# A minibinder against the Nocardia thioesterase THEM4

An arginine on a loop marks one edge of the binding site on acyl-coenzyme A thioesterase THEM4 from Nocardia. Beside it lie strands bearing basic and hydrophobic side chains, and beyond them a helix. All structures and binding outcomes described here were computed, and none was measured.

Target sequence: MTSTLPEDHTGASLPPHQDRCFGCGPGNSAGLGIAFTRAQDGIVGVLTLDERHQGAPGVAHGGVVAAALDEAAGSALLPLGLPAVTAQLDVSYHAPVPIGRTLTVRSRLDERAGRKLRITAELELDGSVVARARVLFIEVPAEHFLANGAAPGDLPALGI

Starting 64-residue binder: MRGVTESDWRTVERFAEMYDRGEVTFDETFDLMKQAGLPVASKNAAWNLMMAGDVRSENERLAQ

Co-folded model of the target and the binder:
Amino acid sequence: MTSTLPEDHTGASLPPHQDRCFGCGPGNSAGLGIAFTRAQDGIVGVLTLDERHQGAPGVAHGGVVAAALDEAAGSALLPLGLPAVTAQLDVSYHAPVPIGRTLTVRSRLDERAGRKLRITAELELDGSVVARARVLFIEVPAEHFLANGAAPGDLPALGI
Amino acid sequence: MRGVTESDWRTVERFAEMYDRGEVTFDETFDLMKQAGLPVASKNAAWNLMMAGDVRSENERLAQ
Repeated sequence: MTSTLPEDHTGASLPPHQDRCFGCGPGNSAGLGIAFTRAQDGIVGVLTLDERHQGAPGVAHGGVVAAALDEAAGSALLPLGLPAVTAQLDVSYHAPVPIGRTLTVRSRLDERAGRKLRITAELELDGSVVARARVLFIEVPAEHFLANGAAPGDLPALGI
Repeated sequence: MRGVTESDWRTVERFAEMYDRGEVTFDETFDLMKQAGLPVASKNAAWNLMMAGDVRSENERLAQ
């Protein structure tokens, strides 16, 4: 029996997009600091939000939840070496997301159609999905980032 | 500047499909867009119009 899956990298750490990324950058003191690892079908991250991230008292701002989902979606593309940008982020909020609780965010690439990359991302609390996103990423050439603000060396995880 | 018509969006879609199939480079895609009279003053504007077309077609797909 041969495996139909590529080499199993489950549990392997992903580098941040760049040090100051709002979602995953360890050097961004205003950011979410999500560290992602590979899962069997995509990626997984663990995060805990604090009072800086709240909307209503004790509850994460809906935009912060969206940022975590978007970051997880983009991180699913990193092991594939696919430079891409978010084109559409469609978030459904199923339950309040409390500050101070350990959250899990997961994502996977569902489909690639030309430059279109369709990704599902889910935020979980205690094993239940509390928010879900359908995300459209568009694969772009590396030059797209250089034309729009990046300098050479700014995005080492993408070879830029 | 004239608005982008439905016919223009179909044209953008055709050029994007050619680019996706590797039939044209992005430089050639930009030239085709200019020749077709699309409102693209730069390569960055052409890329942005093509990406807007991608979102538009995705919305059409999701609406069916």

The binder initially met that arginine, Arg115, with Tyr19 and Asp20 from helix 1 and Met50 and Asp54 from helix 3. The rest of helix 3 spanned the site, from the target's Asn148 to its Arg118. Each step changed the template, meaning the best design so far, and was compared with it. All changes were in the binder.

## 1. N44H and M50Y

Together, N44H and M50Y were predicted to destabilize the complex. Both lay in helix 3. His44 kept the asparagine's hydrogen bond to the target's Asn148, but Tyr50 only grazed Arg115, against which the flexible methionine had rested. Contacts shifted elsewhere too, with binder Phe26 reaching target Pro141 and Glu143 while binder Glu58 lost its packing on Arg118. The bulkier rings may have altered how the helix sat, and the template was retained.

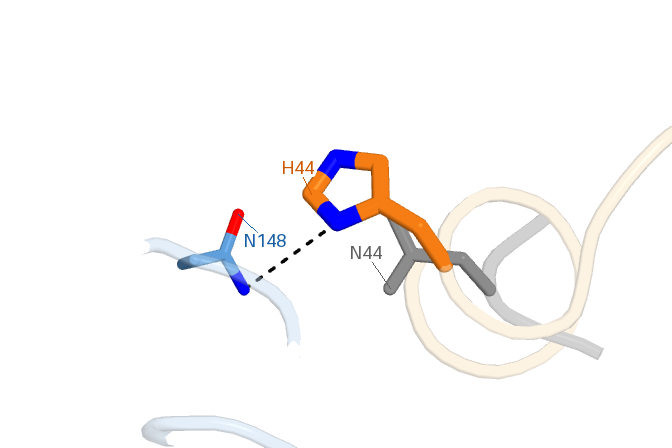
N44H beside target Asn148, with the old side chain in gray, the new one in orange and target residues in blue, as in all close-ups. Throughout, dashed lines are the polar contacts of just the one model drawn; the discussion ignores those that don't recur across predictions.

## 2. D54I and R61L

The helix 3 changes D54I and R61L were predicted to destabilize the complex severely, and no reliable binding arrangement emerged. Asp54 had formed a salt bridge with the target's Arg115 and touched Lys116 and Ile138, while Arg61 had lain against target Arg118 despite their shared charge. Hydrophobic replacements probably suited this basic edge poorly.

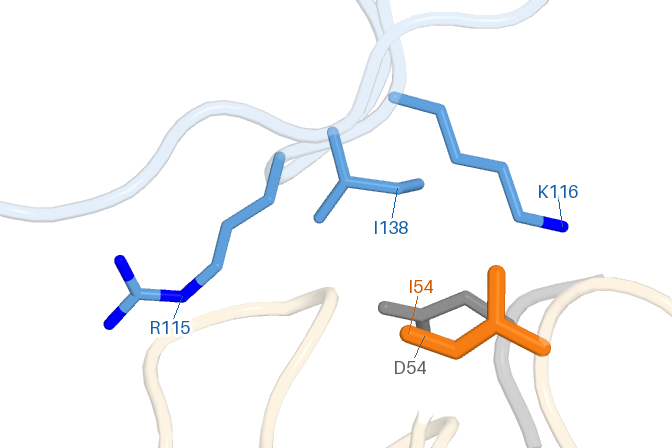
D54I near target Arg115, Lys116 and Ile138.

## 3. V55Q and R61W

A large destabilization was predicted for V55Q with R61W. The compact Val55 had sat on Ala87 in a target strand, and Arg61 alongside target Arg118. Glutamine added length and polarity, and tryptophan added bulk. Either might have disturbed the fit, but the variant could not be placed dependably enough to tell.

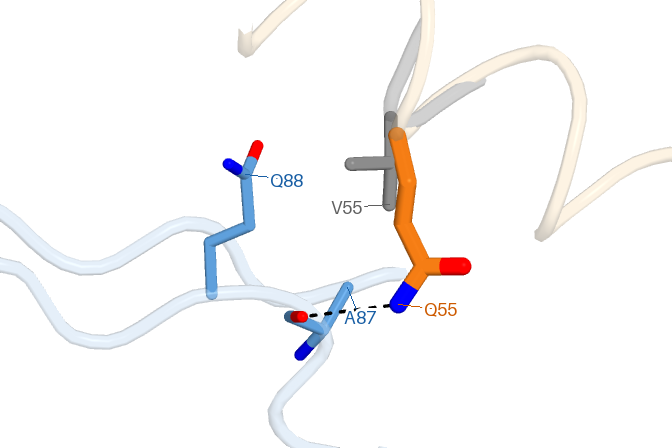
V55Q near target Ala87 and Gln88.

## 4. D54N and V55Y

Combining D54N with V55Y was predicted to destabilize the complex greatly, leaving its geometry uncertain. Asparagine resembles aspartate in shape but lacks the charge needed for the salt bridge to target Arg115. Tyrosine, meanwhile, may have been too large for the space valine had occupied over target Ala87.

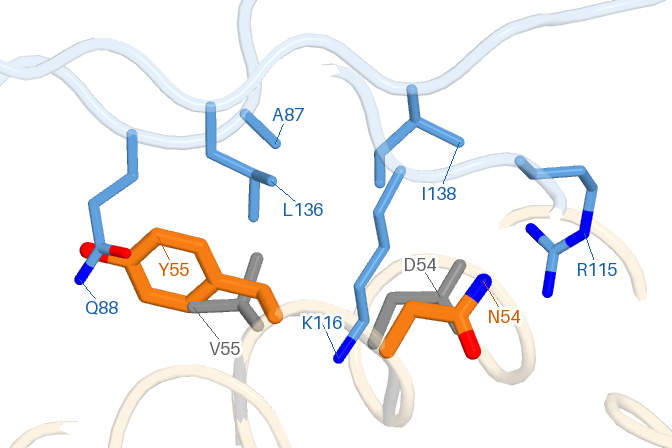
D54N and V55Y laid onto the earlier design's pose, among target Ala87, Gln88, Arg115, Lys116 and Ile138.

## 5. M50E and D54N

With M50E and D54N, the complex was predicted to be far less stable, and no trustworthy docking was found. Both original residues had contacted the target's Arg115, methionine by packing and aspartate by charge. The pair effectively moved an acid one helical turn away, which suggested that its placement mattered more than net charge.

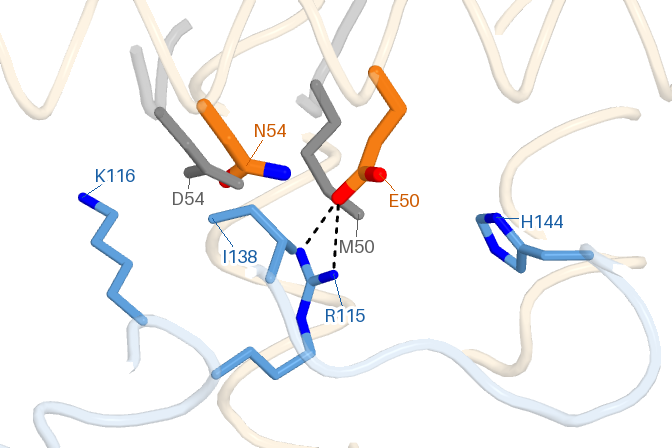
M50E and D54N near target Arg115, Lys116, Ile138 and His144.

## 6. R2P and E13Y

R2P in the N-terminal loop and E13Y in helix 1 were predicted to stabilize the complex. Neither position touched the target consistently, before or after. Elsewhere, binder Val55 gained contact with target Gln88, and binder Asp54 lost its packing on Lys116. These small shifts did not explain the gain. Both changes entered the template.

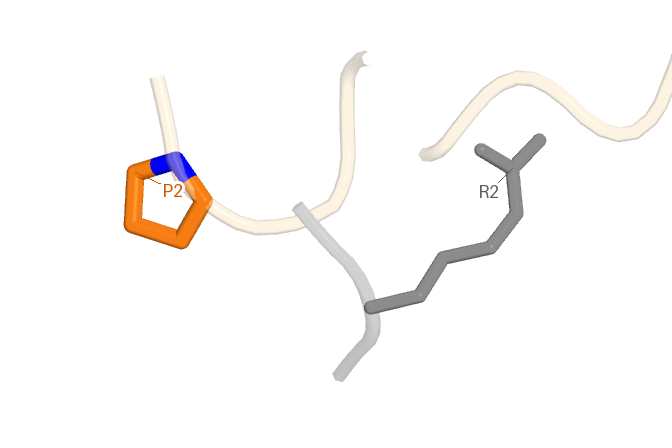
R2P, with the old binder laid onto the new pose and no target residue close enough to draw.

## 7. E17D, W47M and M51I

The combination of E17D, W47M and M51I was predicted to stabilize the complex. Position 17, in helix 1, remained without a lasting target contact. In helix 3, Met47 kept the tryptophan's contacts with target Val140 and Pro141 and also reached His144. Ile51 stayed on target Ile138 but gave up Val85, and binder Met50 left Arg115.

A flexible chain at 47 and a compact branched one at 51 may have fitted this hydrophobic surface better, although their contributions were not separated. All three changes were carried forward.

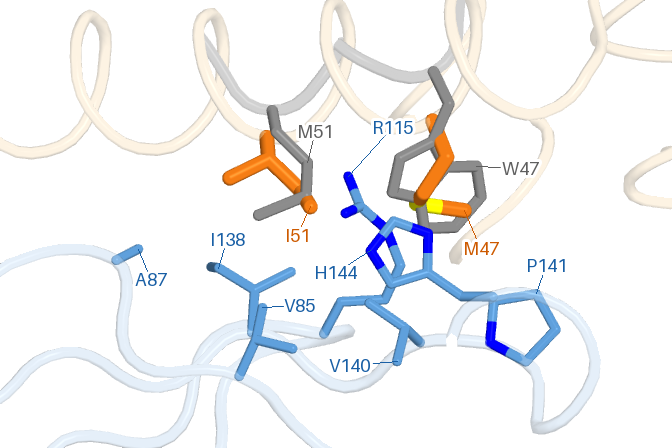
W47M and M51I against target Val85, Ile138, Val140, Pro141 and His144.

## 8. N44S and V55T

Destabilization was predicted when N44S accompanied V55T. In the template, Asn44 hydrogen-bonded to both His144 and Asn148 on the target helix, whereas the shorter serine reached only Asn148. Thr55 touched target Ala87 and Gln88, but put a hydroxyl where valine had a methyl. Either the lost bond or the added polarity could have been responsible.

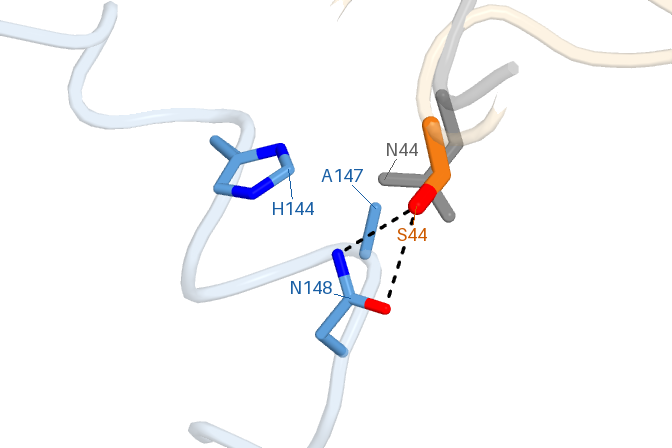
N44S near target His144, Ala147 and Asn148.

## 9. E58D and R61F

E58D and R61F, near the end of helix 3, were predicted to destabilize the complex markedly. Asp58 preserved the glutamate's salt bridges to target Lys116 and Arg118 and its packing on Leu136. Phe61, however, lost the arginine's contact with Arg118. Removing a like-charge pairing thus brought no evident benefit, though the shorter acid may also have had a cost.

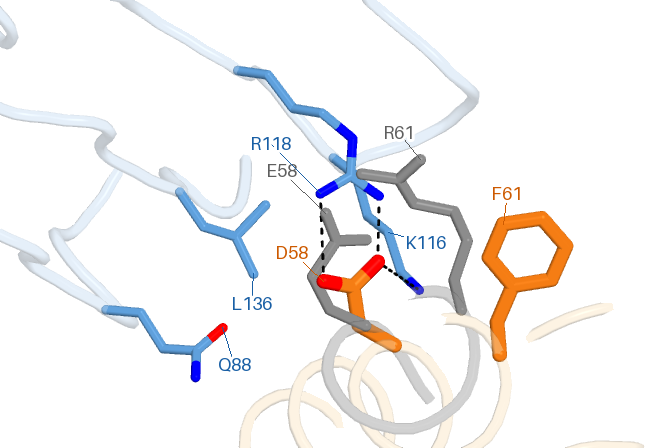
E58D and R61F near target Lys116, Arg118 and Leu136.

## 10. S7A and A16G

In helix 1, S7A and A16G were predicted to stabilize the complex. Position 7 had no persistent target contact, and position 16 merely brushed Arg115 as either alanine or glycine. Binder Asp20 newly packed against target Gly114. Losing the methyl at 16 might have let the helix settle nearer that loop, but the evidence was indirect. This variant became the template.

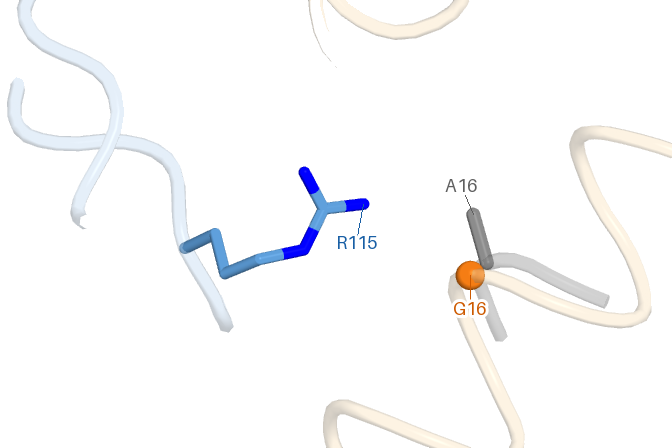
A16G beside target Arg115.

## 11. I51L and E58R

The prediction for I51L with E58R was a severe destabilization, with no credible bound arrangement. Leucine altered the branching of the side chain that rested on target Ile138. The likelier cause was the charge reversal at 58, which replaced the acidic partner of target Lys116 and Arg118 with another positive group.

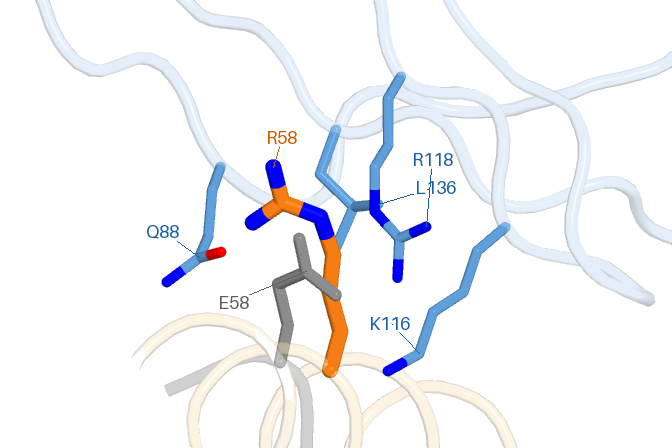
E58R laid onto the earlier design's pose, near target Lys116, Arg118 and Leu136.

## 12. D20T and R61H

D20T and R61H were predicted to destabilize the complex. Thr20 still packed on the target loop at Gly114 and Arg115, but offered Arg115 a neutral hydrogen bond in place of a salt bridge. His61 made only glancing contact with target Arg118, where arginine had packed. Both ends of the basic edge therefore appeared less firmly held.

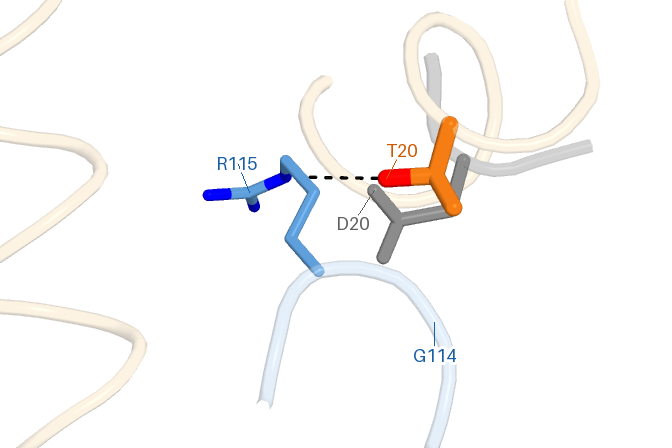
D20T beside target Gly114 and Arg115.

## 13. D54E, V55N and N59M

Introducing D54E, V55N and N59M into helix 3 was predicted to destabilize the complex strongly. Glu54 formed salt bridges with target Lys116 as well as Arg115. Asn55 hydrogen-bonded to target Gln88 and the backbone of Ala87, giving up valine's packing on Ala87. Met59 lost the asparagine's hydrogen bond to Gln88 and scarcely reached it. Binder Ile51 also gained contact with target Val85 and Val140. The new interactions apparently did not repay the losses, perhaps because burying polar groups carries its own cost.

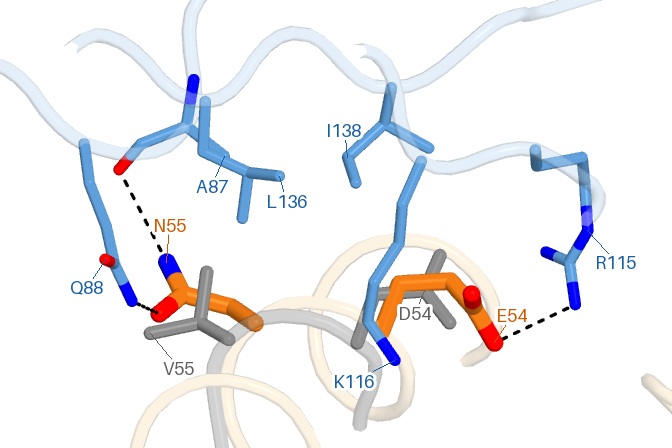
D54E and V55N among target Ala87, Gln88, Arg115, Lys116 and Ile138.

## 14. Q35A and I51M

A less stable complex was predicted for Q35A with I51M. Position 35, in helix 2, made no sustained target contact in either form. The restored Met51 packed on target Ile138, just as isoleucine had. The contacts thus offered no explanation, although the result was consistent with a preference for the more rigid isoleucine.

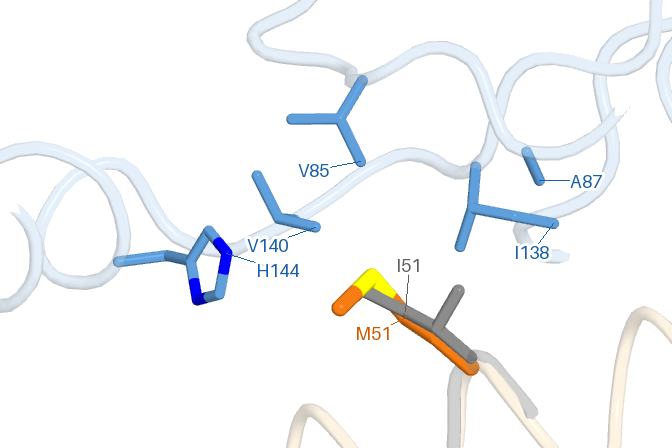
I51M near target Val85, Ile138 and Val140.

## 15. D20E and V55I

Although chemically conservative, D20E and V55I were predicted to destabilize the complex. Glu20 kept the packing on target Gly114 and Arg115 and the salt bridge, and added a hydrogen bond to the Arg115 backbone. Ile55 touched target Ala87 and Gln88, as valine had. With no contact lost, the cause was unclear, but each side chain had grown by one carbon, possibly crowding a close fit.

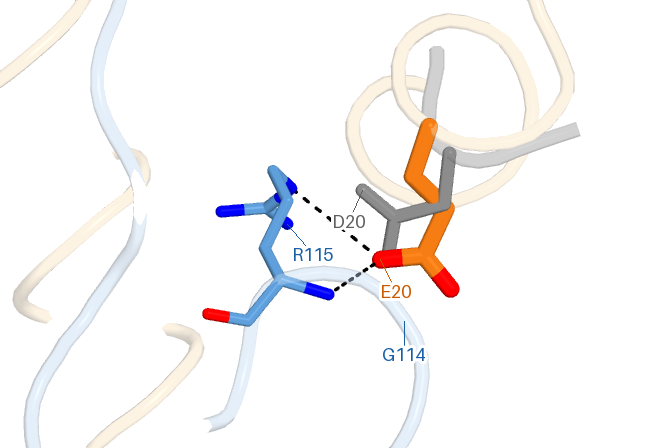
D20E beside target Gly114 and Arg115.

## 16. F26L, D54E and E58G

F26L, D54E and E58G were predicted to destabilize the complex sharply, and the binder's position became unreliable. Phe26, in helix 2, had rested on target Pro141, and Asp54 had paired with Arg115. Glycine at 58 removed the side chain that engaged target Lys116, Arg118 and Leu136. Since glycine also tends to weaken helices, it was a plausible main cause.

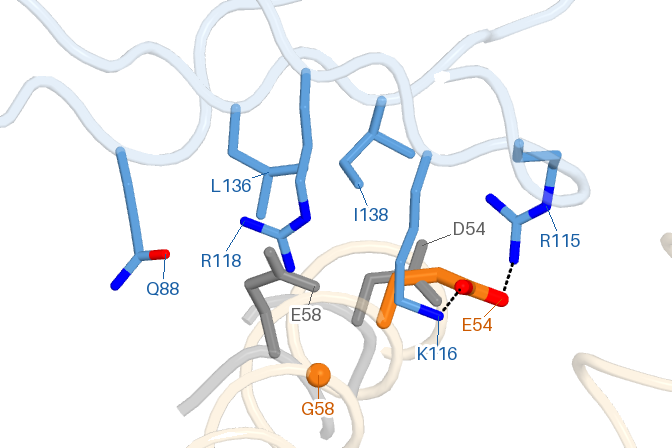
D54E and E58G near target Arg115, Lys116, Arg118, Leu136 and Ile138.

## 17. D54I, S57L and R61D

Major destabilization was predicted for D54I, S57L and R61D, with no convincing placement on the target. The first two changes removed the groups that had formed a salt bridge to target Arg115 and a hydrogen bond to Lys116. Aspartate at 61 might in principle have attracted target Arg118, but any such benefit did not offset the rest.

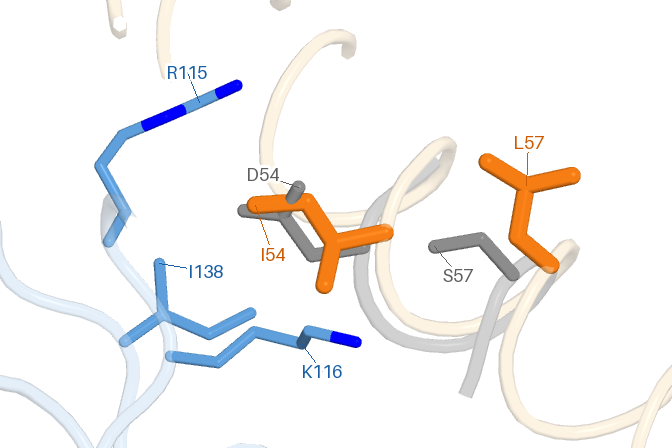
D54I and S57L near target Arg115, Lys116 and Ile138.

## 18. E58Q and R61N

E58Q with R61N was predicted to destabilize the complex substantially. Gln58 kept the packing on target Leu136 and hydrogen-bonded to Gln88 and Arg118, but the salt bridges to Lys116 and Arg118 disappeared. Asn61 no longer held Arg118, and binder Val55 lost contact with Gln88. Neutral amides seemed poor substitutes for this charged pair.

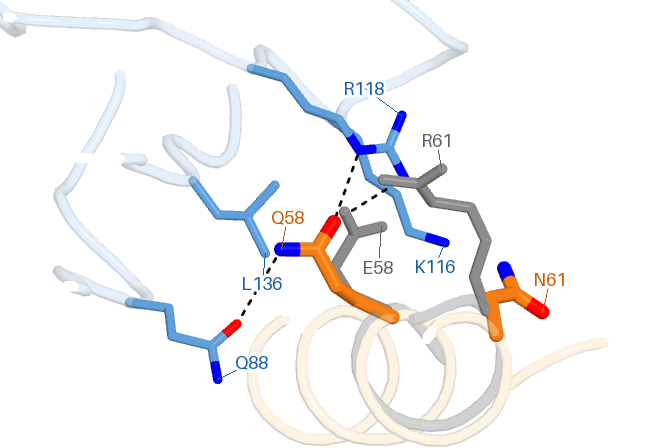
E58Q and R61N near target Gln88, Lys116, Arg118 and Leu136.

## The resulting design and what the site favors

The best design was the template from step 10, carrying R2P, S7A, E13Y, A16G, E17D, W47M and M51I. It was predicted to form a far more stable complex than the starting binder, with a confidently modelled interface.

Final sequence: MPGVTEADWRTVYRFGDMYDRGEVTFDETFDLMKQAGLPVASKNAAMNLMIAGDVRSENERLAQ

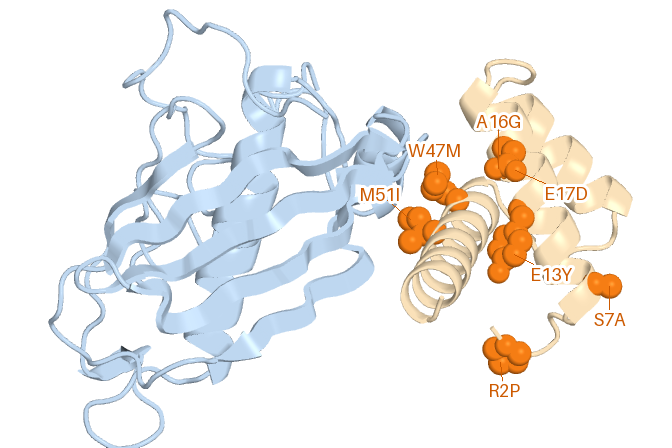
The whole final complex, with the target in pale blue, the binder in pale orange and side chains that differ from the start as orange spheres.

Because changes always came in groups, the preferences at single positions remained inferences. Along the target's basic edge, the predictions favored precisely placed acids: binder Asp20 and Asp54 for Arg115, and Glu58 for Lys116 and Arg118. Binder Tyr19 and Ser57 supported them through packing and hydrogen bonding. Every variant changed at 54 or 58 fared far worse, even when the charge was kept. Every variant lacking Arg61 also fared worse, despite that residue's like charge with target Arg118.

On the hydrophobic surface, the predictions favored moderately sized nonpolar residues, with Met47 over target Val140, Pro141 and His144, Ile51 on Ile138, and Val55 on Ala87 and Gln88. Binder Phe26 also covered Pro141. At the polar margins they favored amides, with Asn44 bonding to target His144 and Asn148, and Asn59 to Gln88.

The changes to avoid, on these predictions, were those that neutralized, reversed or resized the acids, put a larger or polar side chain at 55, or gave up existing packing for extra hydrogen bonds.